# Minibinder design against a DUF2730 family protein

The target was a DUF2730 family protein from Rhodocyclales.

Target sequence: MDIRVWLQLINMVGTFALGVWLYLEKRSDKTNDRITDLAVKVDALDKDVSSLKTAAAGAPDHADLARVYESINNLAATLNQLVGETRVQSENLRLILNQVAQKGMK

Starting binder: SERERIRREAARQARELLGYALEIARRYLREHPGDPDAEEILAQIEPLEEKIAEAIELQARRLAQ

This is the structural model for those sequences.
Amino acid sequence: MDIRVWLQLINMVGTFALGVWLYLEKRSDKTNDRITDLAVKVDALDKDVSSLKTAAAGAPDHADLARVYESINNLAATLNQLVGETRVQSENLRLILNQVAQKGMK
Amino acid sequence: SERERIRREAARQARELLGYALEIARRYLREHPGDPDAEEILAQIEPLEEKIAEAIELQARRLAQ
């Protein structure tokens, strides 16, 4: 294989990787709209915290346990969104870069 | 940035929520030993603390890169 062909393949891989990176940045910008949705959920968490703080100051009853259970379930949903969005984005980028590098080596 | 501030606020709120939830469940169990609802709440708190720590670690990794 000629060295000029090898250098051209490296350049094509680099151009493709840049295109993939820009595409993923564009998807990350759409994820910013979901950050606005997360801010609404954080405000709802603040209200849940205030409610539980009041319940903790008194003598807890079974209705307070039900309120805690609901607040925990809402928190779990919010945390899963936060963790899942971050993980999925990083994993997809790694997979694409590995495949592009592998093809360039062949 | 605004995204990082929202995520830090979410982690702070989550820790505060779990703190009050733990206090409520423990006080209830002191007066009602073995209550299955309160024990279920305590069992769920530990996995949520792990998710909070995971979210903070992922955020710290993004800042380091």

All structures and changes in binding described here were computed, not measured.

## Q13A+L17E+D37N+E54W

Q13A+L17E+D37N+E54W was predicted to be deleterious relative to the starting binder, and the variant could not be placed reliably. Binder Gln13 had rested against target Leu45 and Asp46, while binder Leu17 had occupied a patch including target Val49, Leu52 and Leu75. Burying glutamate among those nonpolar side chains was a plausible cost, although no mutation was isolated.

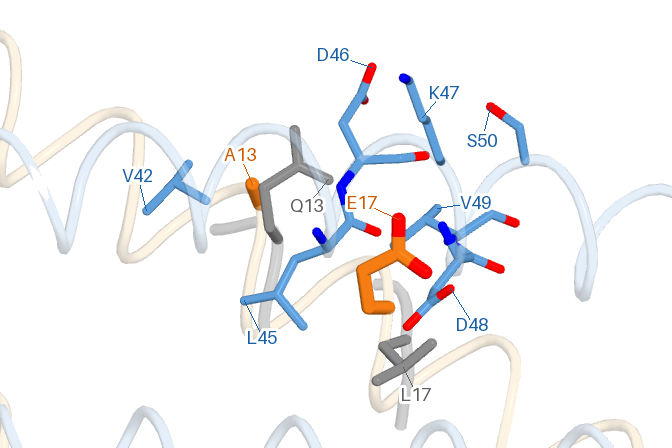
L17E and Q13A overlaid on the earlier pose near target Leu45, Asp46 and Val49, with old side chains gray, new ones orange and target residues blue. The close-ups each come from a single predicted structure, whose polar contacts are dashed; only those that persist from model to model count as bonds in the text.

## I6K+A10Y+Y20Q+I24W

Predicted affinity was lower for I6K+A10Y+Y20Q+I24W, and its placement was uncertain. Binder Ile6 had contacted target Leu38 and Ala39, and binder Tyr20 and Ile24 had both covered target Leu52 and its neighbors. Polar replacements may have weakened this packing, or the large rings at binder positions 10 and 24 may have crowded it.

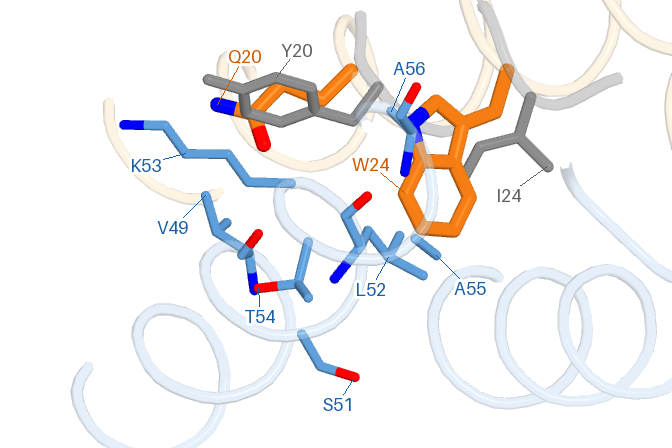
I24W and Y20Q overlaid on the earlier pose near target Val49, Leu52 and Ala56.

## A21G+E23N+K51F+E54R

A21G+E23N+K51F+E54R came out behind in the prediction, with no dependable structure to explain why. Binder Ala21 had grazed target Leu52, Val68 and Ile72, and binder Glu23 had met target Ala56. Glycine could have loosened the binder's first helix.

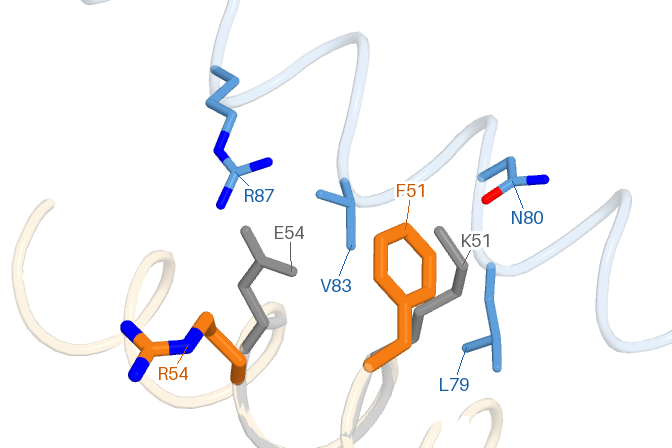
K51F and E54R superimposed on the earlier pose beside target Leu79, Val83 and Arg87.

## Y20K

Y20K was predicted to diminish binding. Binder Tyr20 had lain across target Val49, Leu52 and Lys53, and this mutation alone left the binding mode unresolved. Lysine probably covered the patch less well than a broad ring, while bringing positive charge near target Lys53.

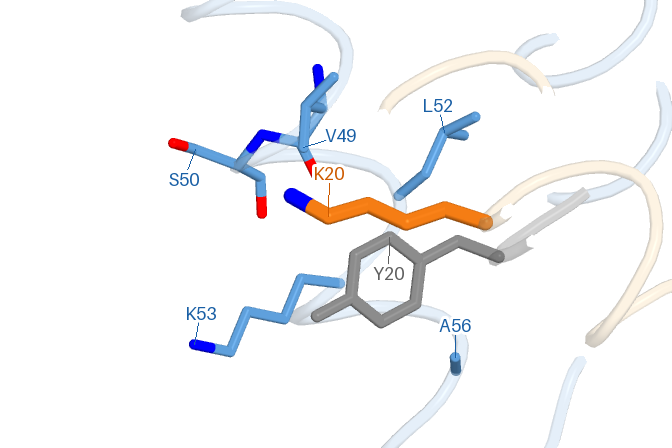
Y20K overlaid on the earlier pose beside target Val49, Leu52 and Lys53.

## R3F

R3F was predicted to be beneficial and became the running best. Binder Arg3 had contacted only target Ile35, whereas phenylalanine also reached target Leu82, Glu85 and Thr86. The ring apparently helped by bridging two helical stretches of the target, even though binder Leu17 lost contact with target Asp48.

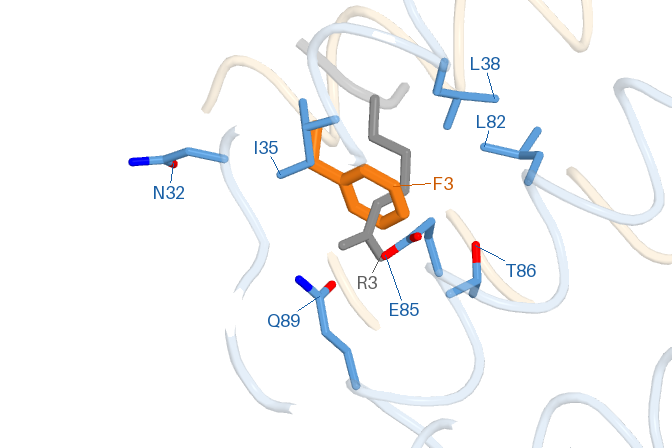
R3F among target Ile35, Leu82, Glu85 and Thr86.

## F3A+A14S+Y20H+D37P

The predicted effect of F3A+A14S+Y20H+D37P was negative. Binder Ala3 retained only target Ile35, binder His20 lost target Val49, and binder Ser14 merely brushed target Leu75. The binder shifted, and its Pro37 backbone formed a hydrogen bond with target Tyr69. The new contacts seemingly failed to offset the reduced packing.

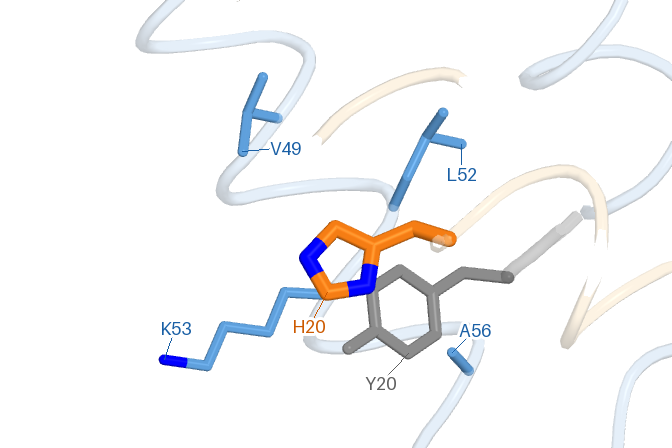
Y20H beside target Val49, Leu52 and Lys53.

## L58S

L58S was predicted to be neutral and was not kept. Neither leucine nor serine at this position on the binder's second helix made a persistent target contact, consistent with the unchanged prediction.

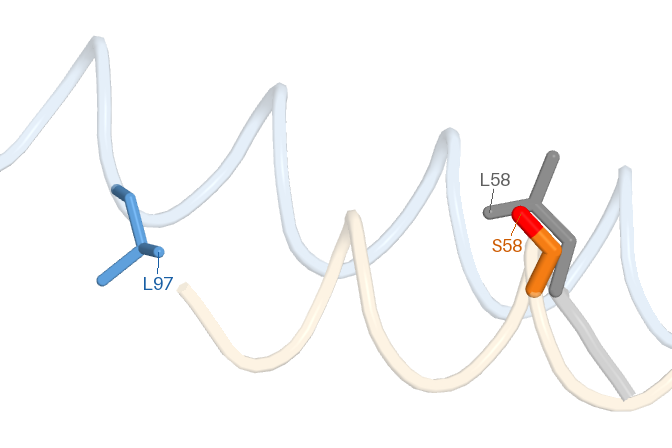
L58S shown with target Leu97.

## R62Y

R62Y was predicted to boost binding greatly and joined R3F in the running best. Binder Arg62 had lacked a stable partner, but tyrosine settled against target Ser90 and Glu91, probably anchoring the end of the binder's second helix. Elsewhere, binder Tyr28 and Ala55 gained contacts with target His62 and Leu82, respectively, and binder Gln13 hydrogen-bonded to the backbone of target Asp46.

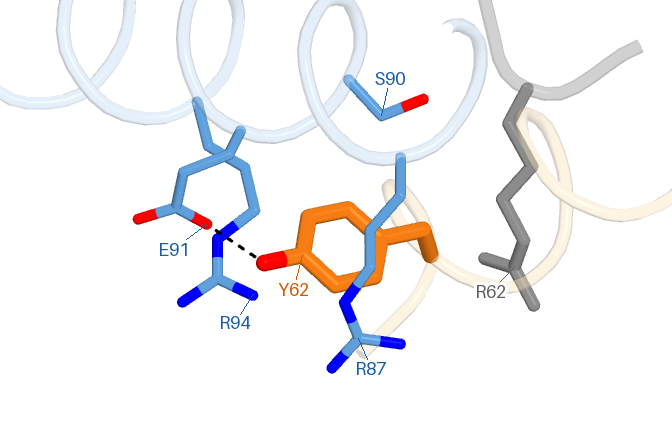
R62Y near target Ser90 and Glu91, with the old binder overlaid on the new pose.

## E2R+A10G+A55L

E2R+A10G+A55L came out ahead in the prediction and was carried forward. Binder Glu2 had only skimmed target Ile35; arginine packed against it and hydrogen-bonded to target Thr36. Binder Leu55 extended a nonpolar contact from target Leu82 to Val83. These gains may have outweighed the weaker contact of binder Gly10 with target Val42 and the withdrawal of binder Phe3 and Arg7 from target Leu82.

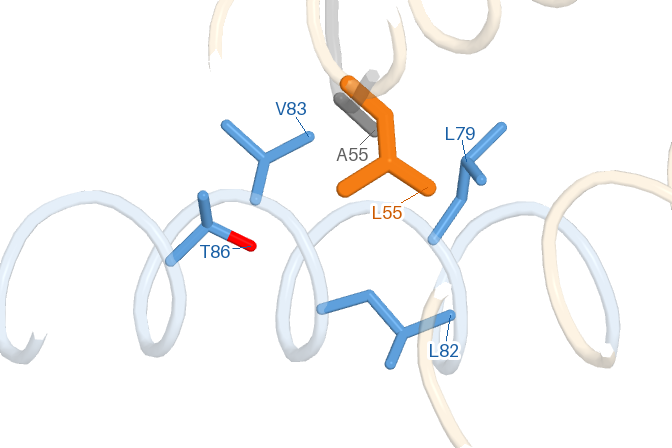
A55L beside target Leu79, Leu82 and Val83.

## I6V+E9R+A14S

Predicted affinity was about the same with I6V+E9R+A14S, so the running best stood. Binder Arg9 added a salt bridge to target Asp43, but binder Val6 lost target Val42 and binder Ser14 lost target Leu79. The charge pairing and thinner packing may have cancelled out.

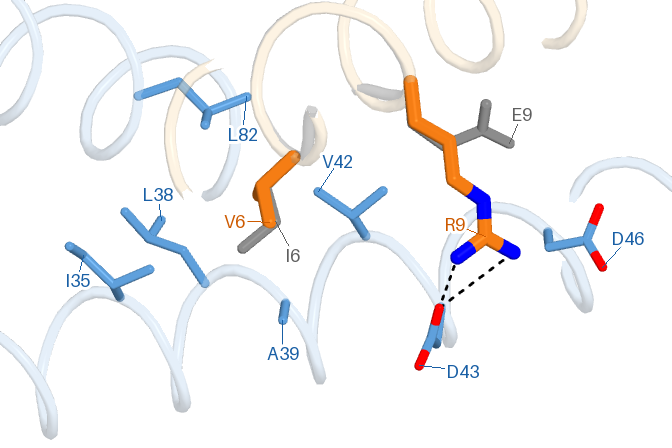
I6V and E9R near target Leu38, Val42 and Asp43.

## Q13M+A21H+I24P

Q13M+A21H+I24P was predicted to be strongly deleterious and yielded no trustworthy placement. Binder Ile24 had nestled among target Leu52, Ala55, Ala56, Pro60 and Val68, with binder Ala21 against target Ile72. Proline lacks the backbone hydrogen that a helix needs and may have distorted this segment, while histidine may have been too bulky for the alanine's space.

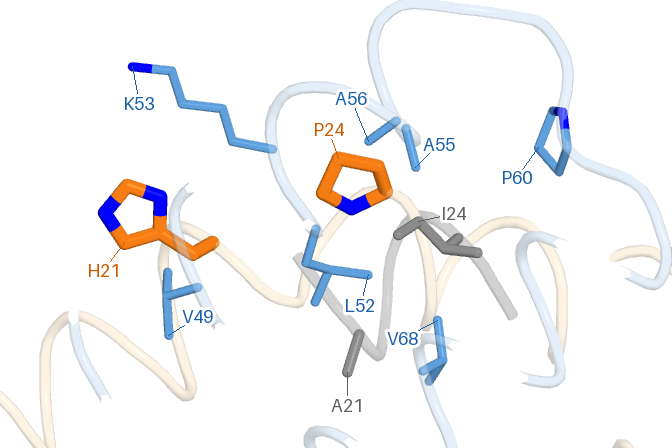
I24P and A21H with target Leu52, Ala56, Pro60 and Val68.

## I6V+R7I+Q13L+Q59F

The predicted effect of I6V+R7I+Q13L+Q59F was positive, making it the running best. Binder Ile7 engaged target Leu82, which arginine had only grazed. Binder Leu13 gave up the hydrogen bond to target Asp46 but spread onto target Val42 and Val49, a good chemical match for leucine. Binder Val6 lost target Val42, and binder Phe59 scarcely reached target Thr86. Farther along, binder Gln65 gained hydrogen bonds to target Ser90. Better nonpolar coverage was a plausible explanation, though no single mutation could be credited.

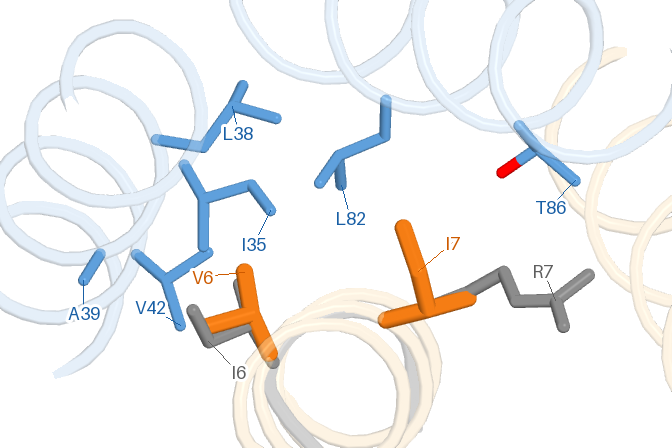
I6V and R7I near target Leu38, Ala39 and Leu82.

## R2S+I7Y+E16Q

R2S+I7Y+E16Q came out level in the prediction and was set aside. Binder Ser2 lost the hydrogen bond to target Thr36, binder Tyr7 only brushed target Leu82, and binder Gln16 still met target Val49. Either the lost contacts mattered little, or closer packing of binder Phe59 against target Thr86 compensated.

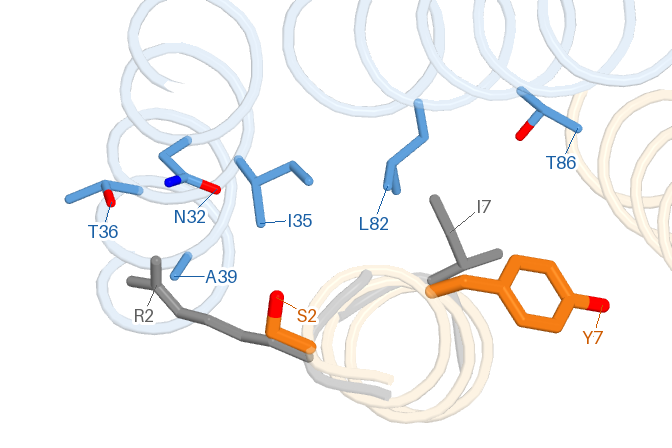
R2S and I7Y near target Ile35, Thr36 and Leu82.

## L58A

L58A had a neutral predicted effect and was not adopted. Binder Leu58 had by now come to lie against target Arg87. Alanine touched target Thr86 instead, while binder Glu54 packed against target Val83 and Arg87. As with serine earlier, the leucine appeared dispensable.

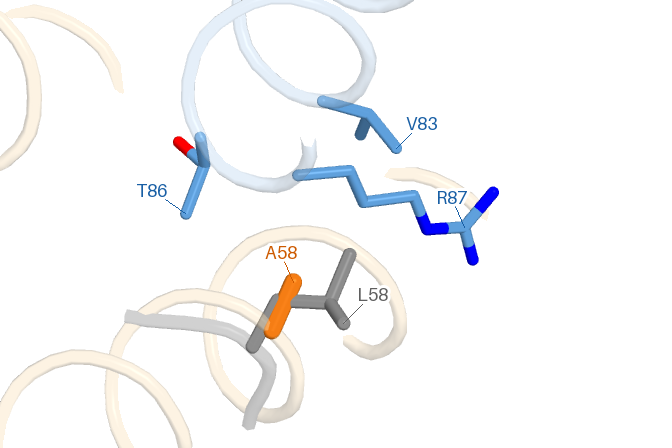
L58A beside target Val83, Thr86 and Arg87.

## F3P+G10A+Y62R

Predicted affinity was far lower for F3P+G10A+Y62R. Binder Pro3 kept target Ile35 but lost target Glu85, Thr86 and Gln89. Binder Arg62 hydrogen-bonded to target Ser90 without reproducing tyrosine's packing on target Gln89, Ser90 and Leu93, and binder Gln65 also lost contacts there. Binder position 10 kept the same glancing contacts, so removal of the rings was the likelier cause.

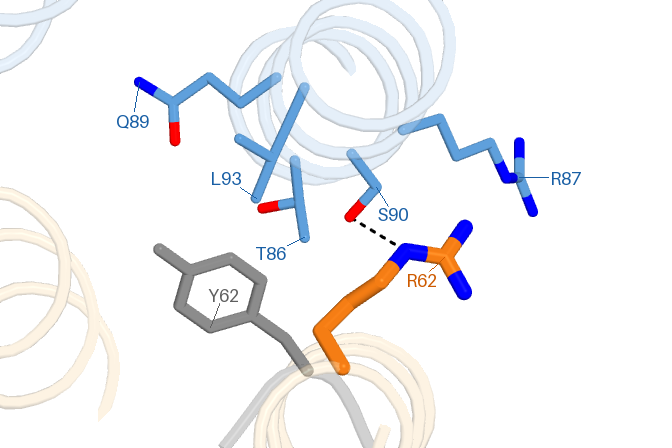
Y62R beside target Gln89, Ser90 and Leu93.

## F3Q+V6W+E23S+A38V

F3Q+V6W+E23S+A38V was predicted to diminish binding. Binder Gln3 traded much of the ring's packing for a hydrogen bond to target Gln89. Binder Trp6 reached target Val42, but binder Arg2 let go of target Thr36. Binder Ser23 and Val38 kept their predecessors' contacts, suggesting that the cost arose near the binder's N-terminus.

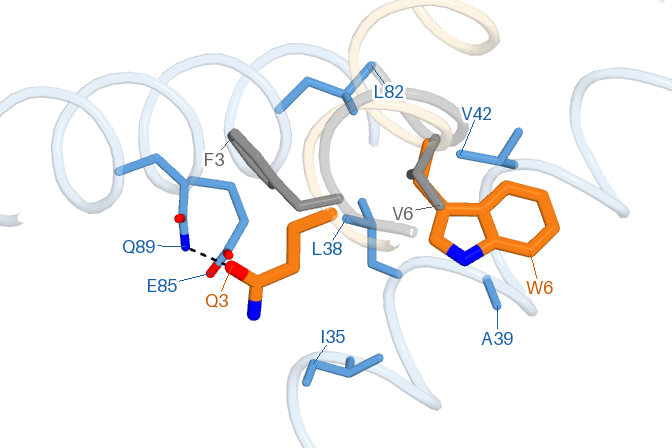
V6W and F3Q among target Ile35, Leu38, Val42 and Gln89.

## I7R+L13R+Y28L+Y62R

I7R+L13R+Y28L+Y62R came out far behind in the prediction. Binder Arg62 found no lasting partner, binder Gln65 lost its hydrogen bonds to target Ser90, and binder Arg7 only skimmed target Leu82. Binder Leu28 exchanged target His62 for Pro60. A new salt bridge from binder Arg13 to target Asp43 apparently could not make up for the losses.

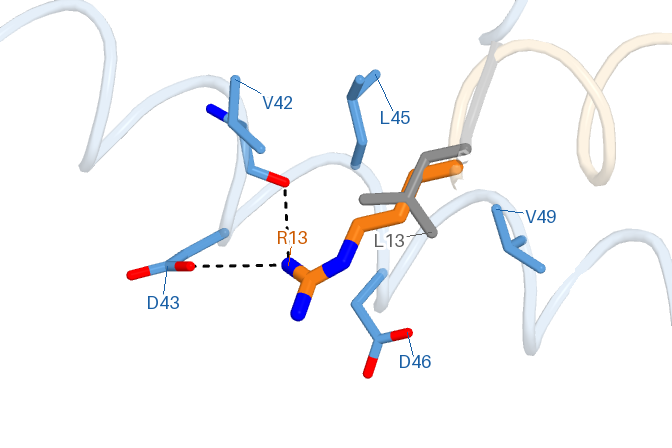
L13R beside target Val42, Asp43 and Asp46.

## R3F+R62Y+E2R+A10G+A55L+I6V+R7I+Q13L+Q59F

The best design overall carried these mutations. Its predicted affinity was far higher than the starting binder's, and its interface was modelled with confidence.

Final binder: SRFERVIREGARLARELLGYALEIARRYLREHPGDPDAEEILAQIEPLEEKIAELIELFARYLAQ

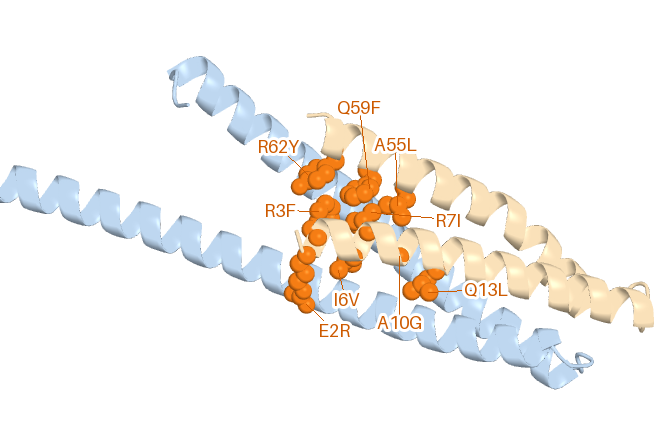
The final complex, with the target pale blue, the binder pale orange and side chains that differ from the start as orange spheres.

## What the predictions favored

The predictions favored an aromatic side chain near each terminus of the binder: Phe3 against target Ile35, Glu85, Thr86 and Gln89, and Tyr62 against target Gln89, Ser90 and Leu93. Single mutations supported both, with the larger predicted gain at position 62. Binder Tyr20, over target Val49, Leu52 and Lys53, was also preferred to lysine in a direct comparison. Every variant that replaced any of these rings came out behind.

The favored design filled the rest of the interface largely with aliphatic residues. Binder Leu13, Leu17 and Ile24 followed the target's nonpolar face from Val42 to Pro60, binder Ala21 fitted against target Ile72, and binder Ile7 and Leu55 met target Leu82. Evidence for these came only from combined mutations. Binder position 58 tolerated small residues, and positions 2, 7, 9 and 16 showed some latitude.

The predictions argued against trading the aromatic packing for a hydrogen bond or salt bridge. More tentatively, they disfavored charge at binder positions 13 and 17, extra bulk at 21 and 24, and proline within the first helix.